# A nanobody interface with NusG

The target was the bacterial transcription antitermination protein NusG.

Target sequence: MEKSWYVVHTYSGYENKVKTNLEKRVETMGMTDKIFRILVPMEEETEVKNGQKKTAMKKVFPGYVLAEMVMTDDSWYVVRNTPGVTGFVGSTAPIKTDSAAS

Starting nanobody, numbered sequentially rather than by an antibody scheme: QVQLVESGGGLVQAGGSLRLSCAASGRTFSLIAMGWFRQAPGKEREFVAVVVLSNGDTDYAHSVKGRFTISRDNAKNTVYLQMNSLKPEDTAVYYCAVVDPYYTGEGKLYWGQGTQVTVSS

Structure prediction before any mutation:
């Protein structure tokens, strides 16, 4: 499978925790050649307070995290079993491999 | 550095259909996902639909599932929102958005100007 972007569902409010935990699991489980970038979708918001610009990043997609990865049974398993992940968007899961892993 | 142009909005009777388009231009080669949000007067902007550009996977807000369909043409960096069975509560400004990792290592969103959709009863 080629490297591609996937959308991962999480519990709302867990996006940063999933990102941090998955980045750690990528290293500890030897997935650095399969899982590359994990991004939380955000919007830059600029406020002016007391005549000064102040920039903050705000989440605009609660419950979504983006992953750049090569989809294999192992990489799928690492992402899917990261605490806070509820699944992948669409039909990206490997066919019947989770039944074989039980 | 990404420009988004929405089109296809207008006035339509309840039960009717509209098709929105959003064309992305500029630095588009790294875009991850494109989607639609909407904002009714006095309300916060809310998610409507998203498509992952690499594989075509989609997701929808509960309120529009079964009525709206997002699709894409990656060769033209364009997404479409087919809106069927429209209701007065679908009245809003519809915004196209894209997610681009190029800029900061986070998924940054870029927004279009919006296109008005008005559904009369």
């Amino acid at each position: 499978m080629e490297k591609s972007w996937y959308v991962v569902h999480t519990y709302s409010g867990y996006e940063n925790k999933v990102k941090t935990n998955l980045e750690k699991r990528v290293e500890t489980m030897g997935m650095t050649d399969k899982i590359f970038r994990i991004l939380v979708p955000m919007e830059e918001e600029t406020e002016v307070k007391n005549g000064q610009k102040k920039t903050a990043m705000k989440k605009v997609f609660p419950g979504y995290v983006l992953a750049e990865m090569v989809m294999t049974d192992d990489s799928w398993y690492v992402v899917r079993n990261t605490p806070g992940v509820t699944g992948f968007v669409g039909s990206t899961a490997p066919i019947k491999t989770d039944s074989a892993a039980s | 550095q990404v420009q988004l142009v929405e089109s296809g909005g207008g006035l339509v009777q309840a039960g009717g259909s509209l098709r929105l388009s959003c064309a992305a231009s500029g630095r588009t080669f790294s875009l991850i996902a494109m989607g639609w949000f909407r904002q009714a007067p006095g309300k916060e902007r809310e998610f409507v639909a998203v498509v992952v550009l690499s594989n075509g996977d989609t997701d929808y807000a509960h309120s529009v599932k079964g009525r709206f369909t997002i699709s894409r043409d990656n060769a033209k960096n364009t997404v479409y929102l087919q809106m069927n069975s429209l209701k007065p509560e679908d009245t809003a400004v519809y915004y196209c958005a894209v997610v681009d990792p190029y800029y900061t290592g986070e998924g940054k969103l870029y927004w279009g100007q919006g296109t008005q959709v008005t559904v009369s009863s």

All structures and binding outcomes described here were computed, not measured.

## CDR2 beside the target's sheet

The first design put glycine in place of the binder's Asp59, in CDR2, and predicted binding worsened. The aspartate had hydrogen-bonded to target His9 and Tyr64 and rested against the tyrosine. Glycine has no side chain to do either job, which may explain why the variant could not be placed reliably. The starting sequence remained the parent, the best design so far and the basis for the next.

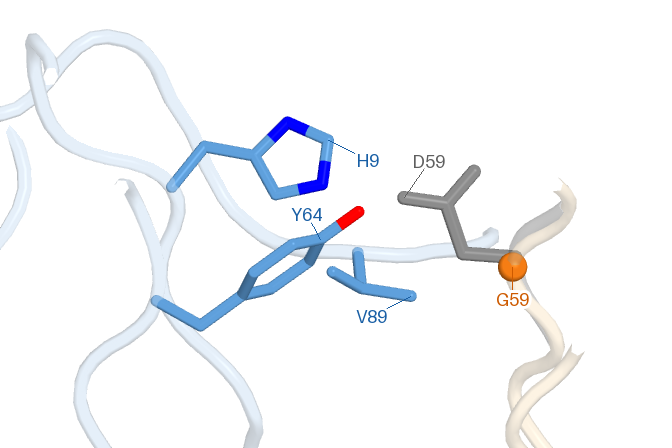
Glycine (orange) in place of binder Asp59 (gray), laid onto the parent's pose, with target His9, Tyr64 and Val89 in blue. These views use one predicted model apiece and draw its polar contacts as dashes; the text follows the consensus of the predictions, so the two can differ.

## CDR3 and the strand around target Met42

With serine in place of Pro101 and tyrosine in place of Glu106, the binder was predicted to form its complex more readily. Serine preserved the proline's packing on target Trp5 and backbone hydrogen bond to Arg37. Where the glutamate had only grazed the target, tyrosine lay against Met42 and Met57, whose flexible, nonpolar side chains suit an aromatic ring. Binder Lys108 lost its salt bridge to target Glu44, and binder Trp111 its packing on Glu43. The substitutions were not separated, and both passed into the new parent.

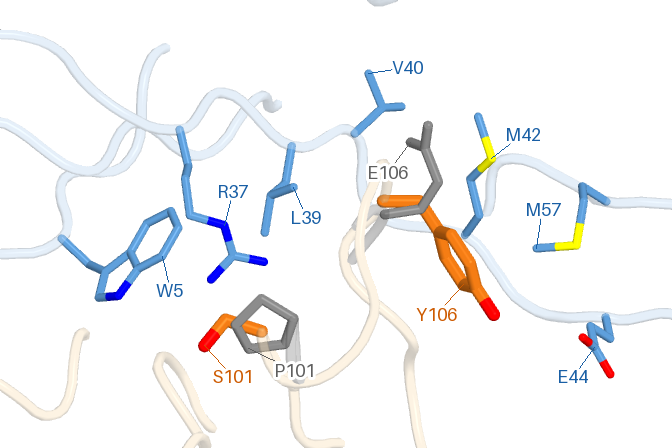
Serine in place of Pro101 and tyrosine in place of Glu106, with target Trp5, Arg37, Met42 and Met57.

Tyrosine in place of the binder's Lys108 was an affinity-neutral change in the prediction. The lysine had hardly engaged the target, whereas tyrosine hydrogen-bonded to Glu44 and packed against it and Met57. Binder Phe37 and Trp111 also gained packing, while Val52 lost its contact with target Val7. The added contacts brought no clear advantage, and the parent was kept.

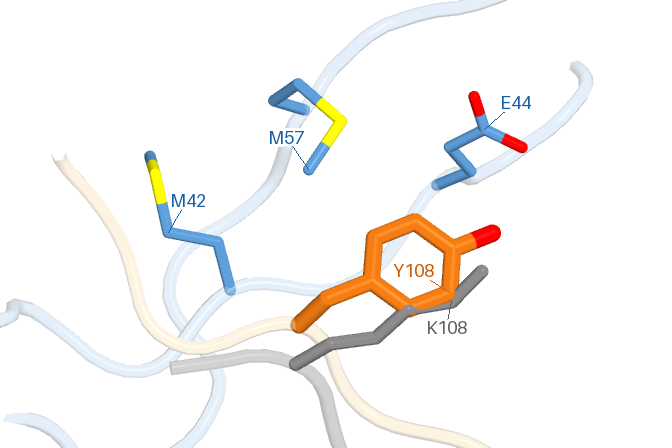
Tyrosine in place of Lys108, with target Met42, Glu44 and Met57.

The computed verdict on asparagine in place of the binder's Ser101 was weaker binding. Packing against target Trp5 survived, but the backbone hydrogen bond to Arg37 did not. Both proline and serine had supported that bond, so asparagine may have shifted the loop. Serine stayed.

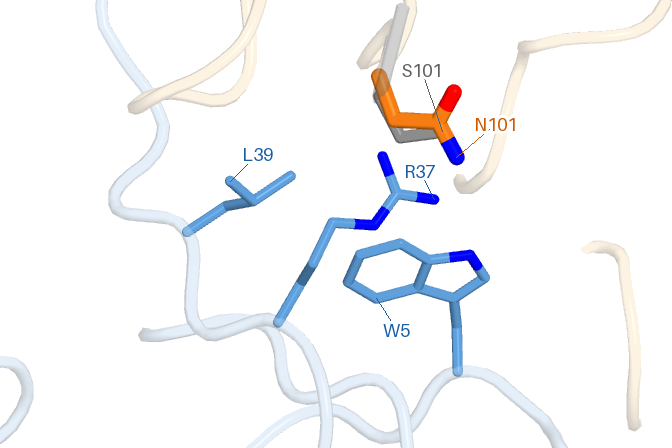
Asparagine in place of Ser101, with target Trp5, Arg37 and Leu39.

When the binder took proline in place of Ser101 and asparagine in place of Gly107, its complex was expected to form far less readily. No dependable pose emerged, and the pair was dropped. Gly107 had made backbone-to-backbone hydrogen bonds with target Val40 and Met42. Since the starting design had accommodated proline, suspicion fell on adding a side chain at this close approach.

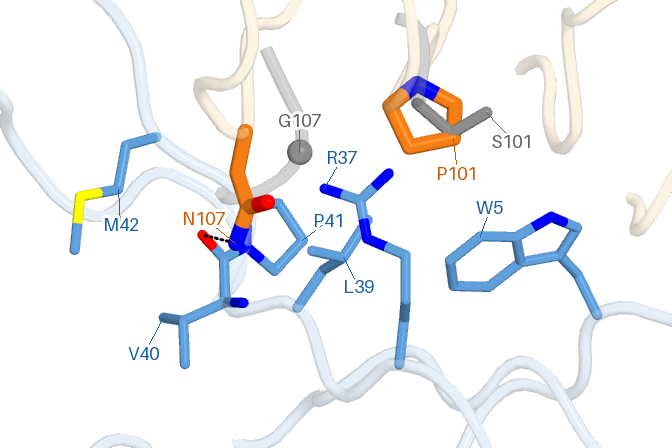
Proline in place of Ser101 and asparagine in place of Gly107, with target Trp5, Arg37, Val40 and Met42.

Glycine in place of the binder's Tyr103 was about neutral for modelled affinity and was not adopted. The position lost its backbone hydrogen bond to target Arg37 and kept no lasting contact, while binder Tyr106 gained a hydrogen bond to target Glu44. The ring at 103 therefore seemed dispensable.

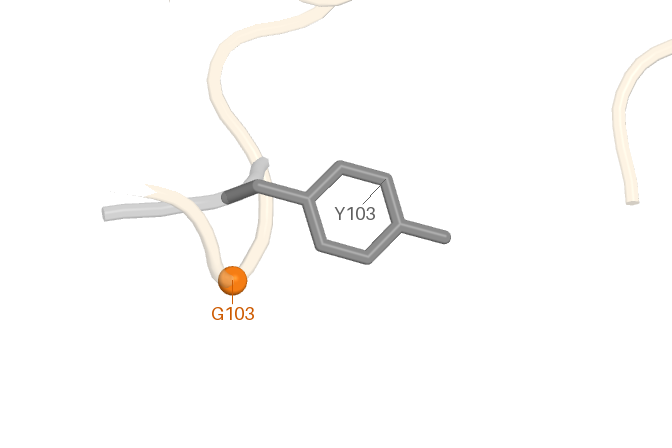
Glycine in place of Tyr103, with no target residue near enough to be drawn.

With leucine in place of the binder's Gly107, predicted binding worsened sharply. The variant had no convincing placement and was discarded. This substitution isolated position 107 and suggested that, in this parent, a bulky side chain obstructed the backbone pairing with target Val40 and Met42.

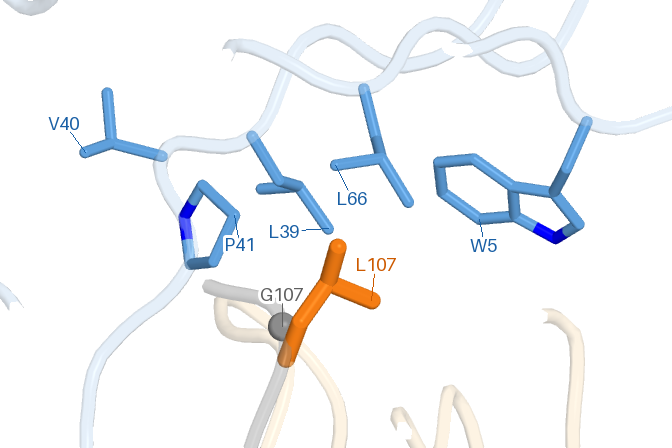
Leucine in place of Gly107, with target Trp5, Leu39, Val40, Pro41 and Leu66.

Given leucine in place of Asp57 and methionine in place of Gly107, the binder was predicted to associate far less readily. Asp57, in CDR2, had touched target Gly90 and hydrogen-bonded to Thr92, but the variant's pose was too uncertain to show what replaced those contacts. Losing the glycine could have sufficed, so little was learned about position 57. Neither substitution was kept.

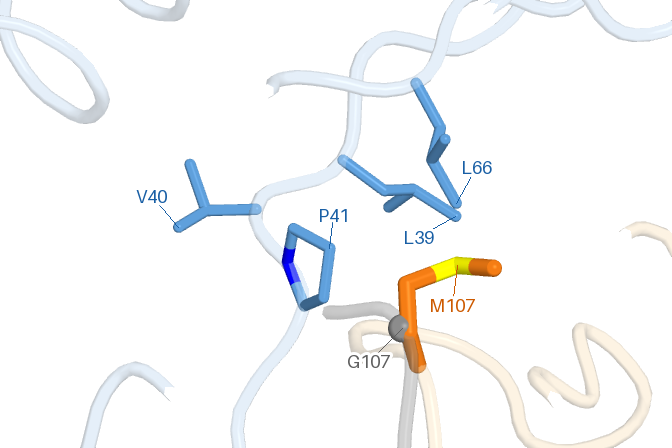
Methionine in place of Gly107, with target Leu39, Val40, Pro41 and Leu66.

Alanine in place of the binder's Leu109 enhanced computed affinity and gave the new parent. Leucine had packed against target Pro41, Met42 and Val60. Alanine kept the Val60 contact and the backbone hydrogen bond with Met42, while binder Val99 now reached Pro41. The smaller side chain may have let the neighbouring surfaces settle together.

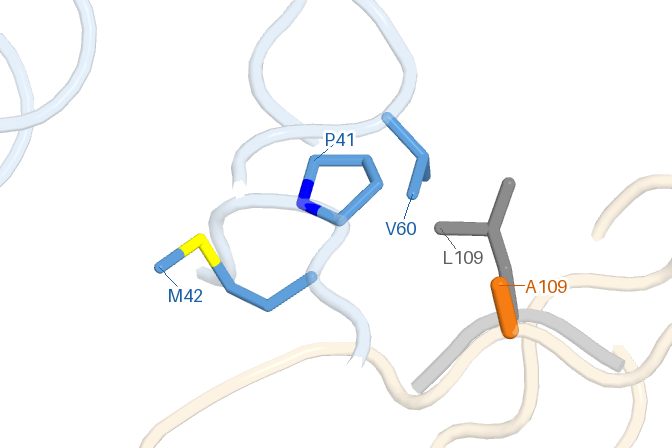
Alanine in place of Leu109, with target Pro41, Met42 and Val60.

The verdict on isoleucine in place of Thr104 and histidine in place of Tyr106 was poorer predicted binding, and the parent stood. Binder position 104 still only brushed target Arg37, and histidine met the same methionines as tyrosine had. The contacts did not explain the decline.

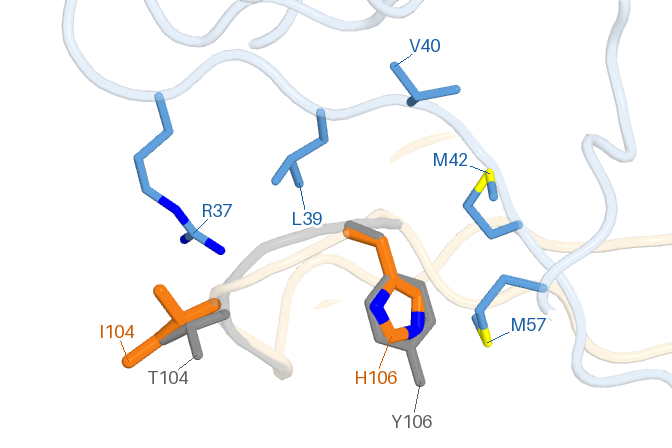
Isoleucine in place of Thr104 and histidine in place of Tyr106, with target Arg37, Met42 and Met57.

## The face of the target's sheet and its rim

With arginine in place of Asp59 and histidine in place of Ser101, the binder was expected to form its complex far less readily. Asp59 had hydrogen-bonded to target Tyr64 and packed against it and Val89, while Ser101 had engaged target Trp5 and Arg37. No reliable pose remained, and the pair was rejected. Both replacements were larger and one reversed a charge, so either could have been disruptive.

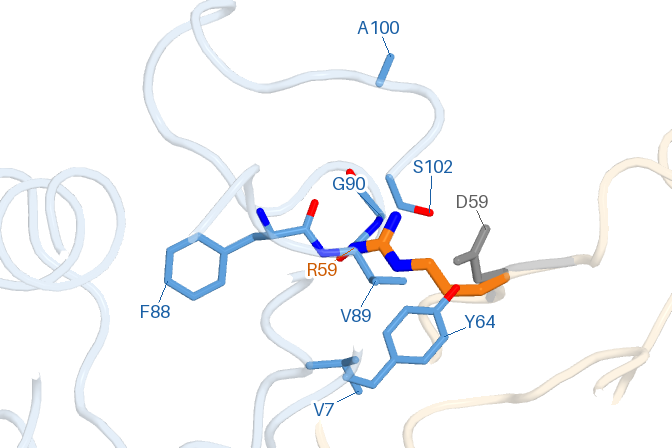
Arginine in place of Asp59, laid onto the parent's pose, with target Val7, Tyr64, Phe88 and Val89.

Valine in place of Gly105 with aspartate in place of Ala109 greatly reduced the binder's predicted affinity. The variant found no trustworthy pose and was set aside. Gly105 had only skimmed target Lys19 and Leu39, but valine might have restricted the loop's shape. Aspartate might also have put a charge against the target's nonpolar Val60, where alanine had rested.

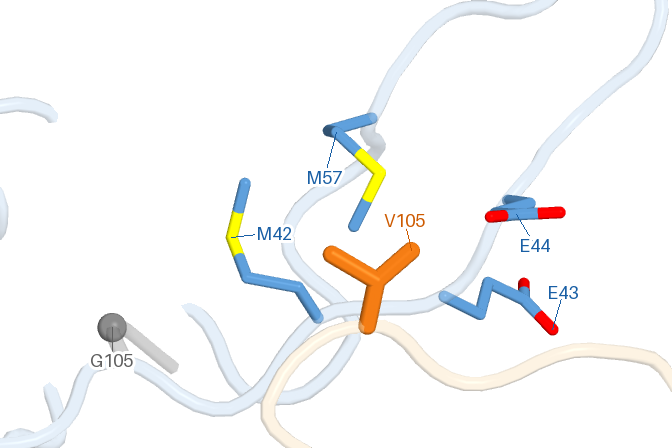
Valine in place of Gly105, laid onto the parent's pose, with target Met42, Glu43, Glu44 and Met57.

With phenylalanine in place of the binder's Val50, in CDR2, predicted binding improved. Valine had reached only target Phe61, whereas the ring also met Val7, Tyr64 and Val89. Fuller coverage of this hydrophobic patch apparently outweighed the loss of binder Tyr103's backbone hydrogen bond to target Arg37. This design became the parent.

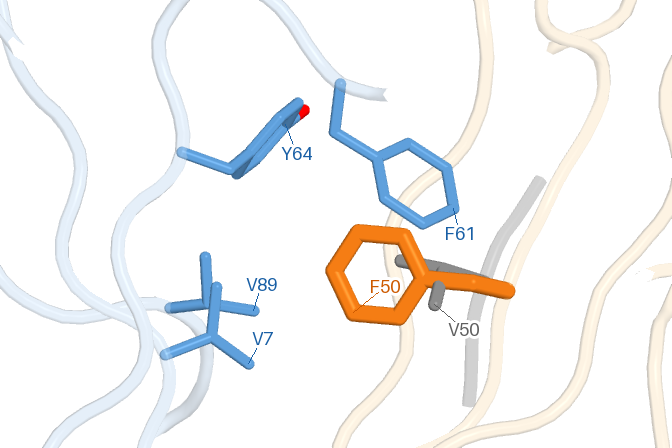
Phenylalanine in place of Val50, with target Val7, Phe61, Tyr64 and Val89.

When the binder carried tyrosine in place of Val99, in CDR3, its complex was predicted to form much less readily. Both residues packed against target Pro41 and Leu66, but binder Asn55 lost its hydrogen bond to the backbone of target Trp5. The larger ring may have displaced the binder, although the contacts hardly accounted for so large a decline. Valine was retained.

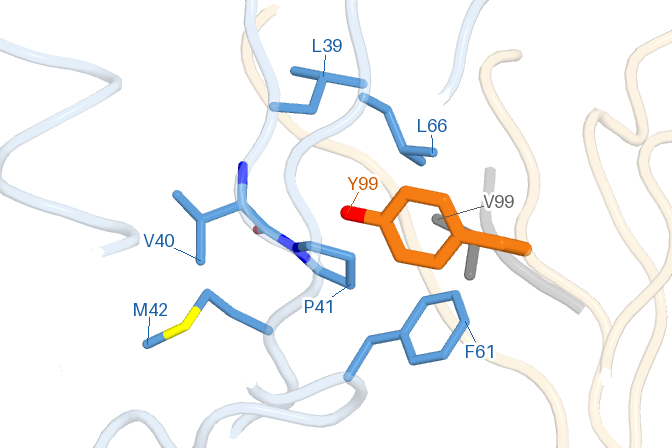
Tyrosine in place of Val99, with target Pro41, Phe61 and Leu66.

Asparagine in place of Tyr103 with leucine in place of Gly107 reduced the binder's modelled affinity, and neither was kept. Position 103 remained marginal. Leucine packed against target Trp5, Leu39, Pro41 and Leu66 and held the backbone bond to Met42, but lost that to Val40. Binder Asn55 also lost its bond to Trp5, and binder Val99 its contact with Leu66. Leucine could thus be accommodated in this background, though seemingly at the expense of existing interactions.

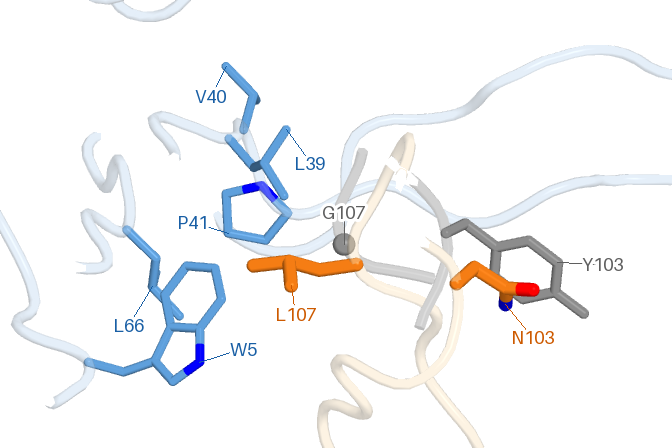
Asparagine in place of Tyr103 and leucine in place of Gly107, with target Trp5, Leu39, Val40, Pro41 and Leu66.

The verdict on isoleucine in place of Asp57 and tyrosine in place of Lys108 was improved predicted binding, and both were carried forward. Neither old binder residue had made much contact in this parent. Isoleucine brought a nonpolar surface against target Tyr6 and Val89, and tyrosine again engaged target Glu44 and Met57. Binder Asn55 gained a hydrogen bond to target Ser4 and binder Ala109 reached Glu43, while binder Phe50 lost touch with Val89. The earlier neutral result for Tyr108 pointed toward isoleucine, but came from a different parent.

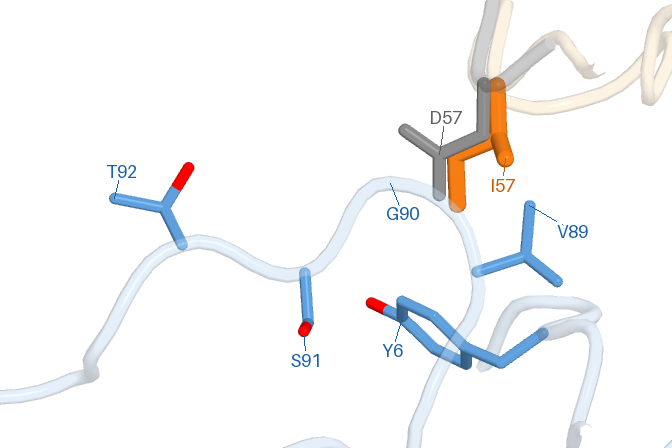
Isoleucine in place of Asp57, with target Tyr6, Val89, Gly90, Ser91 and Thr92.

## The whole interface

That design was the best overall, with a confidently modelled interface and far better predicted binding than the start. Its new residues were Phe50, Ile57, Ser101, Tyr106, Tyr108 and Ala109.

Final sequence: QVQLVESGGGLVQAGGSLRLSCAASGRTFSLIAMGWFRQAPGKEREFVAFVVLSNGITDYAHSVKGRFTISRDNAKNTVYLQMNSLKPEDTAVYYCAVVDSYYTGYGYAYWGQGTQVTVSS

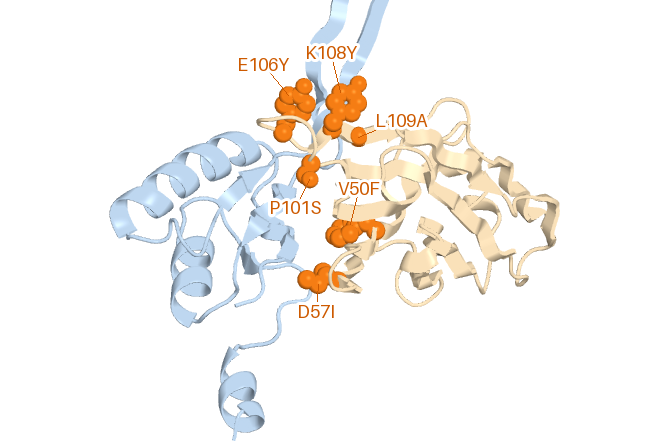
The final complex, with the target pale blue, the binder pale orange and side chains that differ from the start as orange spheres.

The predictions favored a binder whose CDR3 backbone paired with target Val40 and Met42, with glycine at 107 and a small, uncharged alanine at 109. Valine suited position 99, and serine or proline at 101 preserved the bond to target Arg37. Tyrosines at 106 and 108 covered target Met42, Glu44 and Met57, although each entered the parent alongside another substitution.

In CDR2, the predictions favored an aromatic ring at 50 against target Val7 and Tyr64, probably a nonpolar residue at 57, and aspartate at 59 to hydrogen-bond with Tyr64. The binder's Ile32, Phe37, Phe47 and Trp111 supplied further packing, and its Ser54 and Asn55 hydrogen bonds, but none was varied. The changes to avoid were a side chain at 107, tyrosine at 99, asparagine at 101 and loss of Asp59, with a charge at 109 also suspect.